Changing a nanobody against a bacterial toxin

Target, a bacterial toxin: MKTVKLTPKASQDLEDIWFYGYHHFGEVQADKYINHISDIFRILGENSIGTPRPELGEYINALPFERHIIYFLQTDTDIIIIRILSQHQDAGRHLNWQ

Starting nanobody (both chains numbered sequentially): QVQLQESGGGLVQAGGSLRLSCAASGSSSSRFLYGWYRQAPGKQRELVAHSGTSGLTAYADSVKGRFTISRDNAKNTVYLQMNSLKPEDTAVYYCNARRLFKGFTFSDYWGQGTQVTVSS

Computed backbone of the complex, before any changes:
Amino acid sequence: MKTVKLTPKASQDLEDIWFYGYHHFGEVQADKYINHISDIFRILGENSIGTPRPELGEYINALPFERHIIYFLQTDTDIIIIRILSQHQDAGRHLNWQ
Amino acid sequence: QVQLQESGGGLVQAGGSLRLSCAASGSSSSRFLYGWYRQAPGKQRELVAHSGTSGLTAYADSVKGRFTISRDNAKNTVYLQMNSLKPEDTAVYYCNARRLFKGFTFSDYWGQGTQVTVSS
Repeated sequence: MKTVKLTPKASQDLEDIWFYGYHHFGEVQADKYINHISDIFRILGENSIGTPRPELGEYINALPFERHIIYFLQTDTDIIIIRILSQHQDAGRHLNWQ
Repeated sequence: QVQLQESGGGLVQAGGSLRLSCAASGSSSSRFLYGWYRQAPGKQRELVAHSGTSGLTAYADSVKGRFTISRDNAKNTVYLQMNSLKPEDTAVYYCNARRLFKGFTFSDYWGQGTQVTVSS
């Protein structure tokens, strides 16, 4: 089981998601959505899932979840969450690969 | 392992102002999402304001334009400036410190609360 870690930008993405959820759906729904994302992080730590996205970077993987896409790296011991972007965002611009 | 202590509550006339403080001890305050919540008798606790780690803020619609959340990371203290107070602002105000992800769970810390009473 790999340890799940967030980059500073991914941690900020979680806060942005929570604030967005609060403003549109209220605190209960914002908390539930964050808990669902945390459940997905647990699954990533236990399983090799997600889709390689080499056009974004050689070791970049993506996993869609509801209205967002989770971008991450894997090491032998860790899952490193790079970004959690809405499906409307341009991943290339936000990952700084170009 | 984080302890939160609110202060600054009290009795104030409608239209008045109060400044609440929340002193955090233990962990570094710069890594927490801070919030002020309030609960009136017989009602559910509601969010009043949040301050994120990068300076994002959110306010309940009922307090927008009247309340301002701020933080001083050097003092590990979060403030709620409450202006133009109304009787419906009467409640116990709680400070909350939260990390949205820590080992697959939220980490929540709560203060004991401070009473704010606004007389008409």

All structures and outcomes here were computed, and no affinity was measured.

The first mutant was F104M, in the binder's CDR3, where the phenylalanine packed against the target's V4, F41 and R42. Taken on its own, F104M appeared binding-neutral in the prediction. The methionine made no steady contact, and the binder's F106 lost its packing against the target's D31. Why these losses cost so little was unclear. The starting nanobody remained the working design.

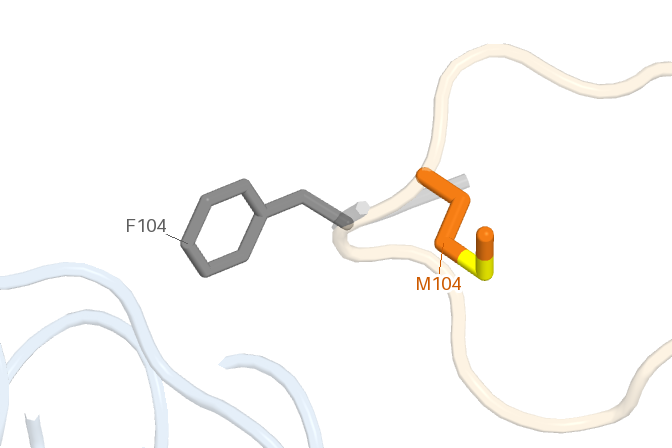
F104M, with the old binder laid onto the new pose, the old side chain gray and the new one orange; target residues, blue in these close-ups, are too distant to be drawn. Dashes in these pictures mark polar contacts in a single prediction; some don't hold up in repeat predictions, and the text doesn't count them.

F101D changed a nearby CDR3 phenylalanine that lay against the target's V4, L6, S38 and F41. Think of F101D as a predicted downgrade to binding. The mutant could not be placed confidently on the target and was set aside. Burying a carboxylate among mostly nonpolar side chains is costly, which probably explained the result.

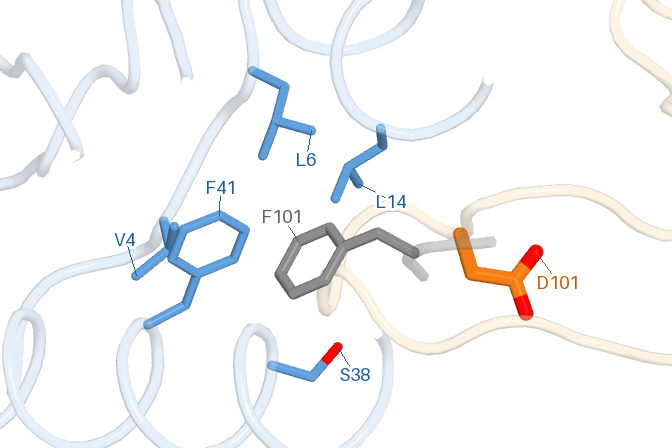
F101D laid onto the earlier design's pose, with the target's V4, L6, L14, S38 and F41.

R98K changed the CDR3 arginine that formed salt bridges with the target's E27 and D31. The predicted effect on binding was positive, and this mutant became the working design. Lysine kept both bridges and also packed against the target's W18, so its slimmer tip may have fitted better while supplying the same charge. Elsewhere, the binder's R45 paired with the target's E27, L47 reached the target's F19, and D108 came close to the like-charged E27. The binder's Y37 lost E27, and its H50 lost W18.

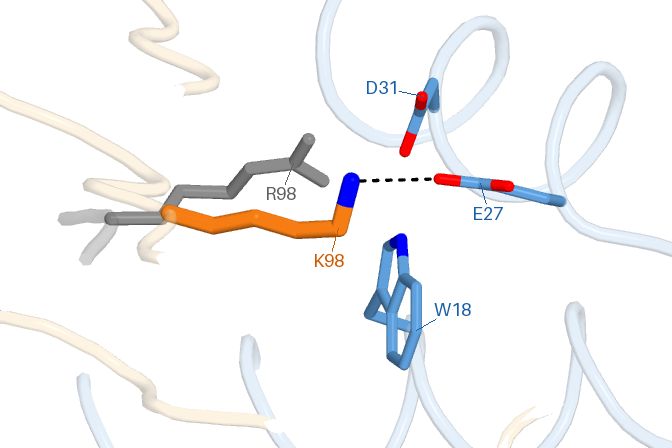
R98K with the target's W18, E27 and D31.

K98R/F101M/F104I made three changes in CDR3. K98 held the target's W18, E27 and D31, and F101 touched its L6, S38 and F41. F104 packed against the target's M1, V4, F41 and R42, with a backbone hydrogen bond to S38. In silico, the combination was expected to lower affinity sharply. No reliable pose emerged, and the working design stood. Losing both aromatic rings may have emptied the nonpolar patch, but that could not be separated from the return to arginine.

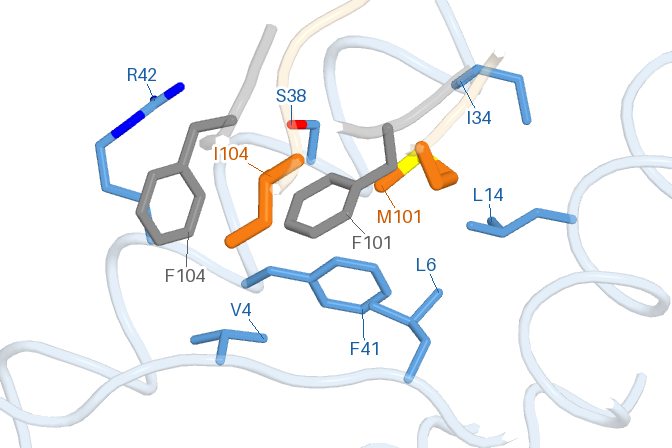
F101M and F104I with the target's V4, L6, L14, I34, S38, F41 and R42.

R31I changed a CDR1 arginine with no steady hold on the target. It left predicted binding about the same and was not kept. Isoleucine made no steady contact either, but the pose shifted, bringing the binder's F32 against the target's L14, E15 and W18. Meanwhile the binder's R45, L47 and L100 lost the target's E27, F19 and L14, respectively. The gains and losses may have cancelled.

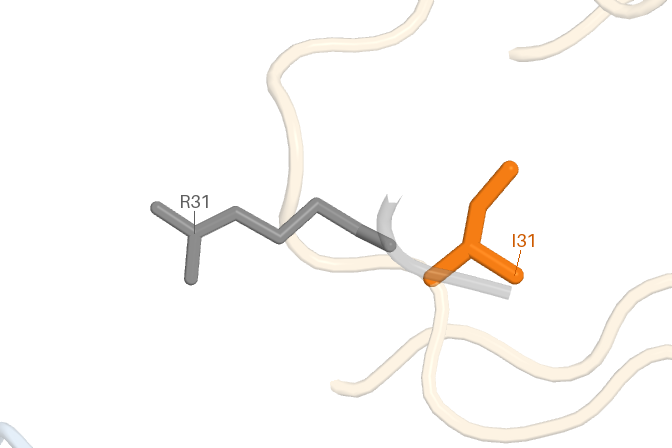
R31I, with no target residue near enough to be drawn.

L100I changed the CDR3 leucine resting on the target's helical residues L14, E15 and W18. The short version for L100I: much worse predicted binding. The mutant had no confident pose and was dropped. Isoleucine is as large and about as nonpolar as leucine but branches closer to the backbone, so shape probably mattered here.

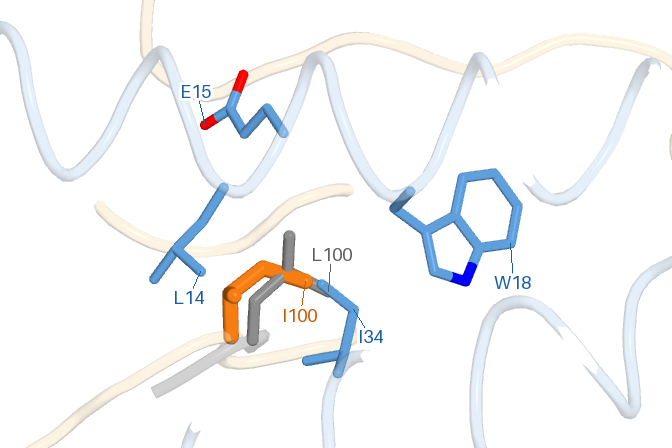
L100I with the target's L14, E15, W18 and I34.

S54D changed a CDR2 serine that hydrogen-bonded to the target's Q12. Taken on its own, S54D appeared to disfavor binding in the model. Its placement was uncertain, and it was not carried forward. The target's E15 and D16 lay along the same stretch of helix, so an added negative charge may have been repelled.

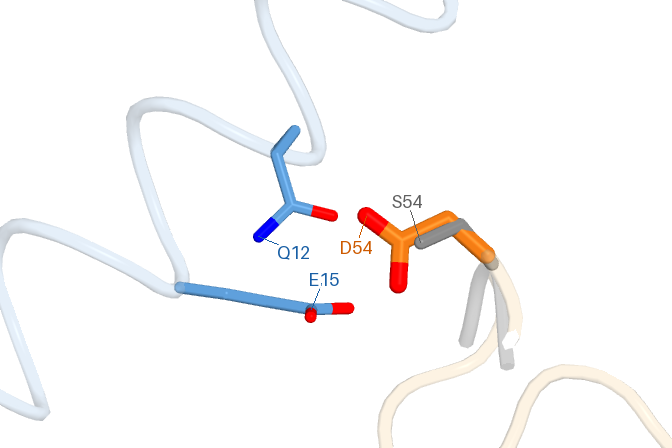
S54D laid onto the earlier design's pose, with the target's Q12 and E15.

L100T returned to the binder's leucine on the target's L14, E15 and W18. Think of L100T as a large predicted downgrade. Again no dependable pose was found, and leucine stayed. Threonine is smaller and more polar, but it shares isoleucine's early branch. Together, the two mutants suggested that this site needed leucine's shape, with its bulk farther from the backbone.

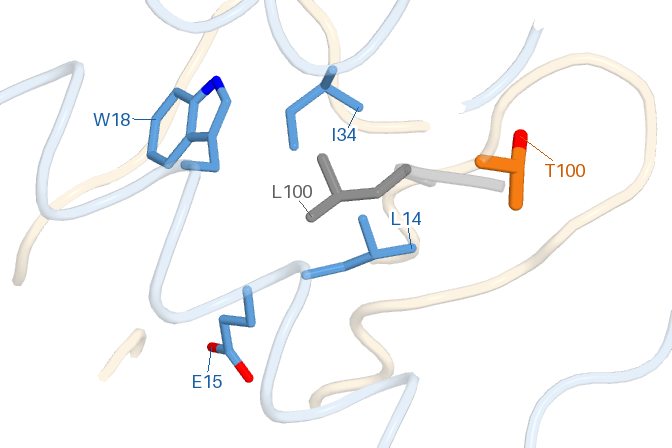
L100T with the target's L14, E15, W18 and I34.

L56Q changed a CDR2 leucine that, in the working design, only grazed the target's Q12. Its effect on computed binding was positive, and it joined R98K in the working design. Glutamine hydrogen-bonded to the target's Q12 and E15, so an uncharged amide probably suited this polar surface better than an underused leucine. The binder's Y37 and F106 also gained packing against the target's E27 and N35, respectively, while its L47 lost F19.

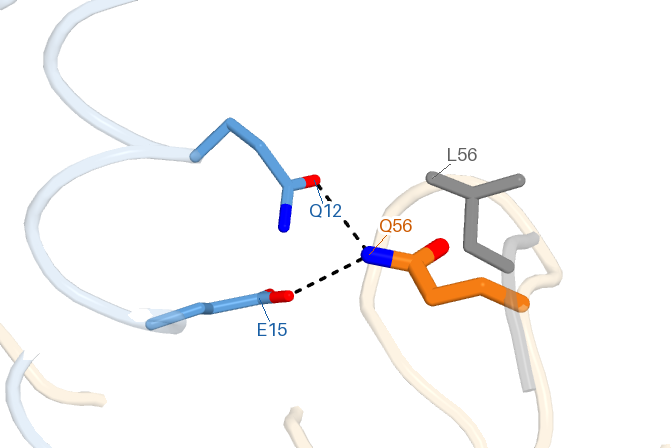
L56Q with the target's Q12 and E15.

L33N/S54T/F104W changed all three binder loops. L33 in CDR1 packed against the target's W18 and F19, S54 now only brushed its Q12, and F104 covered the patch formed by its M1, V4, F41 and R42. In silico, these changes were expected to reduce affinity greatly. The mutant could not be positioned with confidence and was discarded. A polar asparagine facing aromatic rings was a plausible cause, though none of the changes was tested alone.

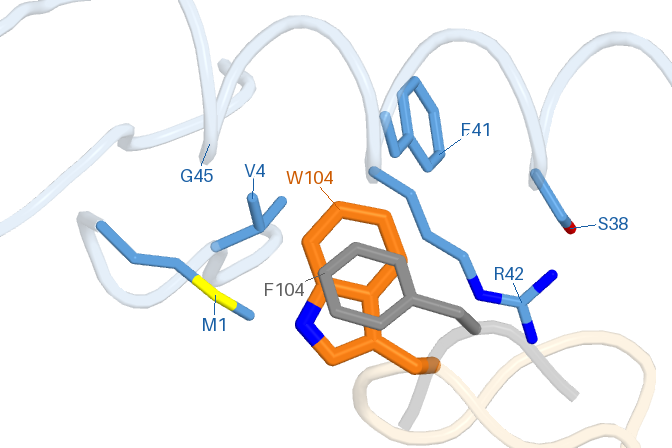
F104W with the target's M1, V4, S38, F41, R42 and G45.

Next came T53Q/F104L/F106Y. T53 in CDR2 packed against the target's E15 and hydrogen-bonded to it through both side chain and backbone. F104 sat on its usual patch, and F106 in CDR3 lay against the target's D31, I34 and N35. The combination greatly weakened predicted binding and was not kept. Q53 retained only the backbone bond, and L104 touched only the target's R42. Y106 hydrogen-bonded to the target's D31 and stayed on N35 but left I34. Contacts thinned at every changed site, so the cost may have been shared.

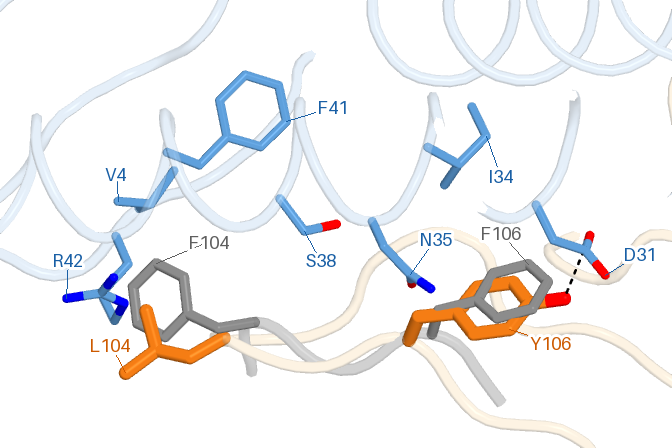
F104L and F106Y with the target's V4, D31, I34, N35, S38, F41 and R42.

Q56M/F104W/F106L changed the binder's glutamine bonded to the target's Q12 and E15, along with the phenylalanines on the target's F41 patch and beside its I34. The short version: likely worse binding by prediction, so the working design stood. M56 lost the hydrogen bonds and barely reached the target's D16. W104 kept the target's V4, F41 and R42 but lost M1 and the backbone bond to S38. L106 still packed against the target's D31 and I34 and made a backbone hydrogen bond to N35. The lost polar contacts may have mattered, but no single change could be blamed.

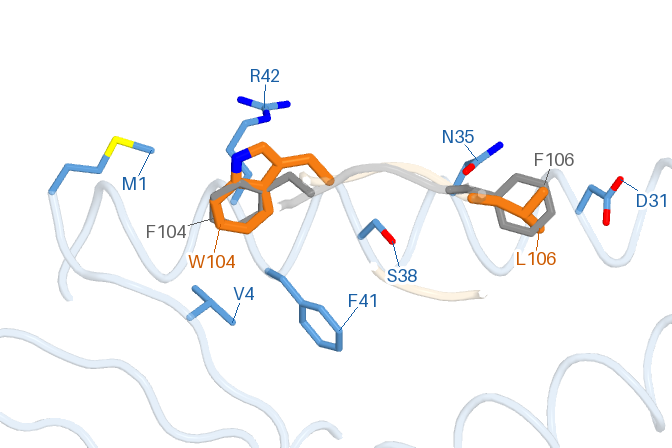
F104W and F106L with the target's M1, V4, D31, N35, S38, F41 and R42.

F106Y was then tried singly, adding a hydroxyl to the binder's ring that touched the target's D31, I34 and N35. Taken on its own, it was predicted to disfavor binding, and it was dropped. Tyrosine hydrogen-bonded to D31 and packed against it, but left I34 and N35. The binder's K98 also lost its salt bridge to D31, and F104 lost its backbone bond to the target's S38. The new hydrogen bond apparently came at the expense of more useful contacts.

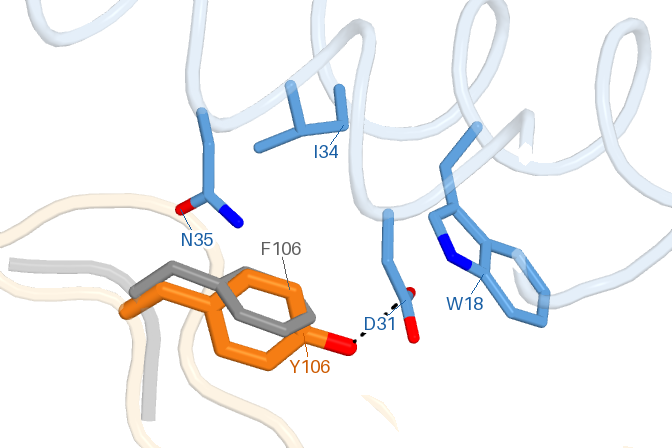
F106Y with the target's W18, D31, I34 and N35.

T105V changed a CDR3 threonine in only glancing contact with the target's S38. Think of T105V as a neutral change for predicted binding. The similarly shaped valine also just grazed S38, suggesting that the hydroxyl contributed little. The working design kept its threonine.

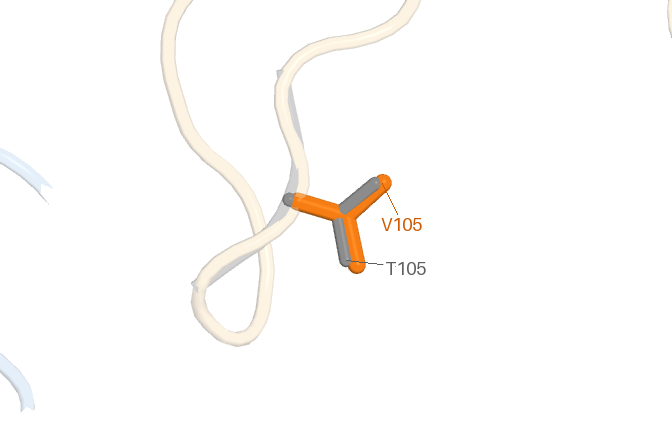
T105V, with no target residue near enough to be drawn.

F104M was tried again, now alongside R98K/L56Q, where the binder's F104 covered the target's M1, V4, F41 and R42 and bonded to S38 through its backbone. This time the effect on predicted binding was negative, and phenylalanine stayed. Methionine touched only V4 and R42. The ring made more extensive contacts here than in the starting nanobody, so there may have been more to lose. The same change could thus fare differently in different backgrounds.

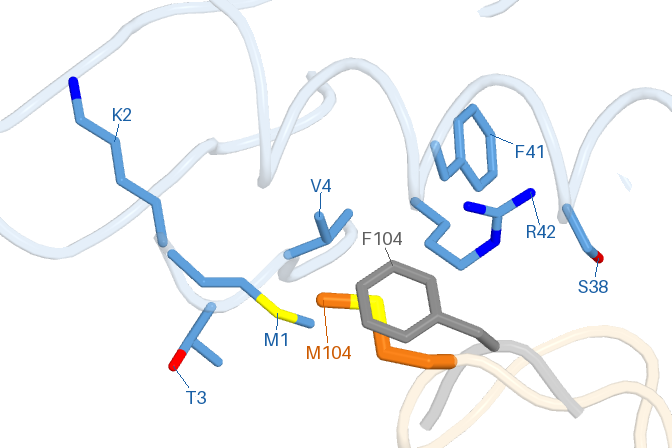
F104M with the target's M1, K2, T3, V4, S38, F41 and R42.

F32I/A58V/D108Q changed one residue in each binder loop. Neither F32 in CDR1 nor A58 in CDR2 made steady contact, while D108 in CDR3 sat near the target's like-charged E27 and D31. In silico, the combination was expected to raise affinity, and it became the working design. I32 still made no steady contact, V58 packed against the target's F19, Y22 and H23, and Q108 hydrogen-bonded to its D31. The binder's R31, L33 and H50 gained the target's S11, E15 and W18, respectively. The binder's R45 lost its bridge to E27, L47 its backbone bond to Y22, and H50 its packing on F19. Added nonpolar packing and relief of charge repulsion were both plausible reasons, but neither was isolated.

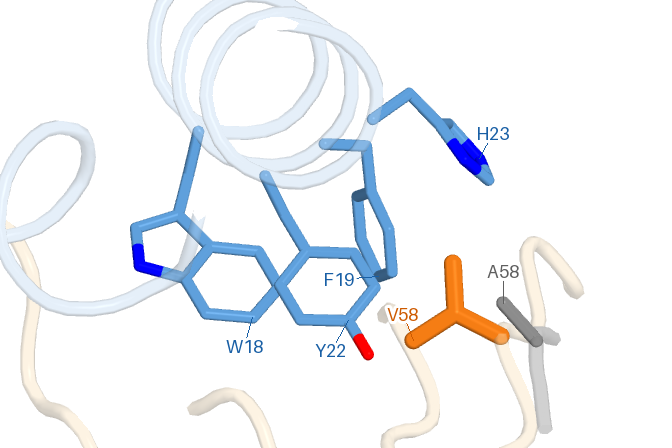
A58V, with the old binder laid onto the new pose, and the target's W18, F19, Y22 and H23.

The best design overall therefore carried F32I/L56Q/A58V/R98K/D108Q. It had a confidently modelled interface and far better predicted binding than the starting nanobody.

Final sequence: QVQLQESGGGLVQAGGSLRLSCAASGSSSSRILYGWYRQAPGKQRELVAHSGTSGQTVYADSVKGRFTISRDNAKNTVYLQMNSLKPEDTAVYYCNAKRLFKGFTFSQYWGQGTQVTVSS

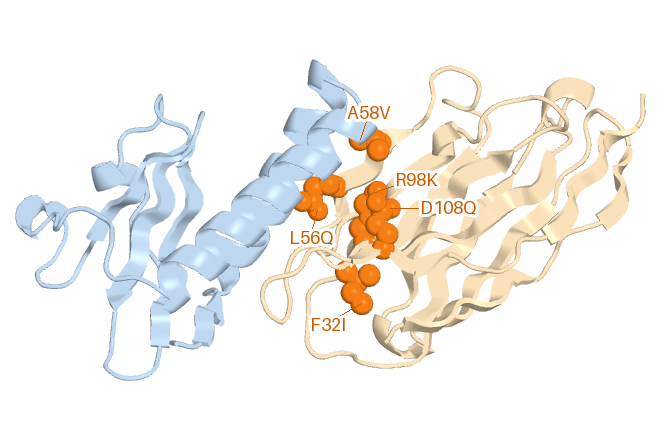
The whole final complex, with the target pale blue, the binder pale orange and the side chains that differ from the start as orange spheres.

For this target, the predictions favored nonpolar side chains of particular shapes at the core of the interface. The binder's L100 fitted against the target's L14, E15, W18 and I34. Phenylalanines at binder positions 101 and 104 covered the patch around the target's V4 and F41, and another at 106 lay against its I34 and N35. The binder's L33, H50 and V58 met the aromatic face formed by the target's W18, F19 and Y22, although their individual contributions were untested.

Around that core, the predictions favored lysine at binder position 98, facing the target's E27 and D31, and a neutral glutamine at 108 was part of the best combination. The target's Q12, E15 and D16 were met by uncharged polar residues, the binder's T53, S54 and Q56, with Q56 bonding to D16 in the final model and R31 adding a salt bridge to E15. The predictions argued against aspartate at binder positions 54 and 101, early-branching side chains at 100, tyrosine at 106 and, once the ring was well seated, methionine at 104.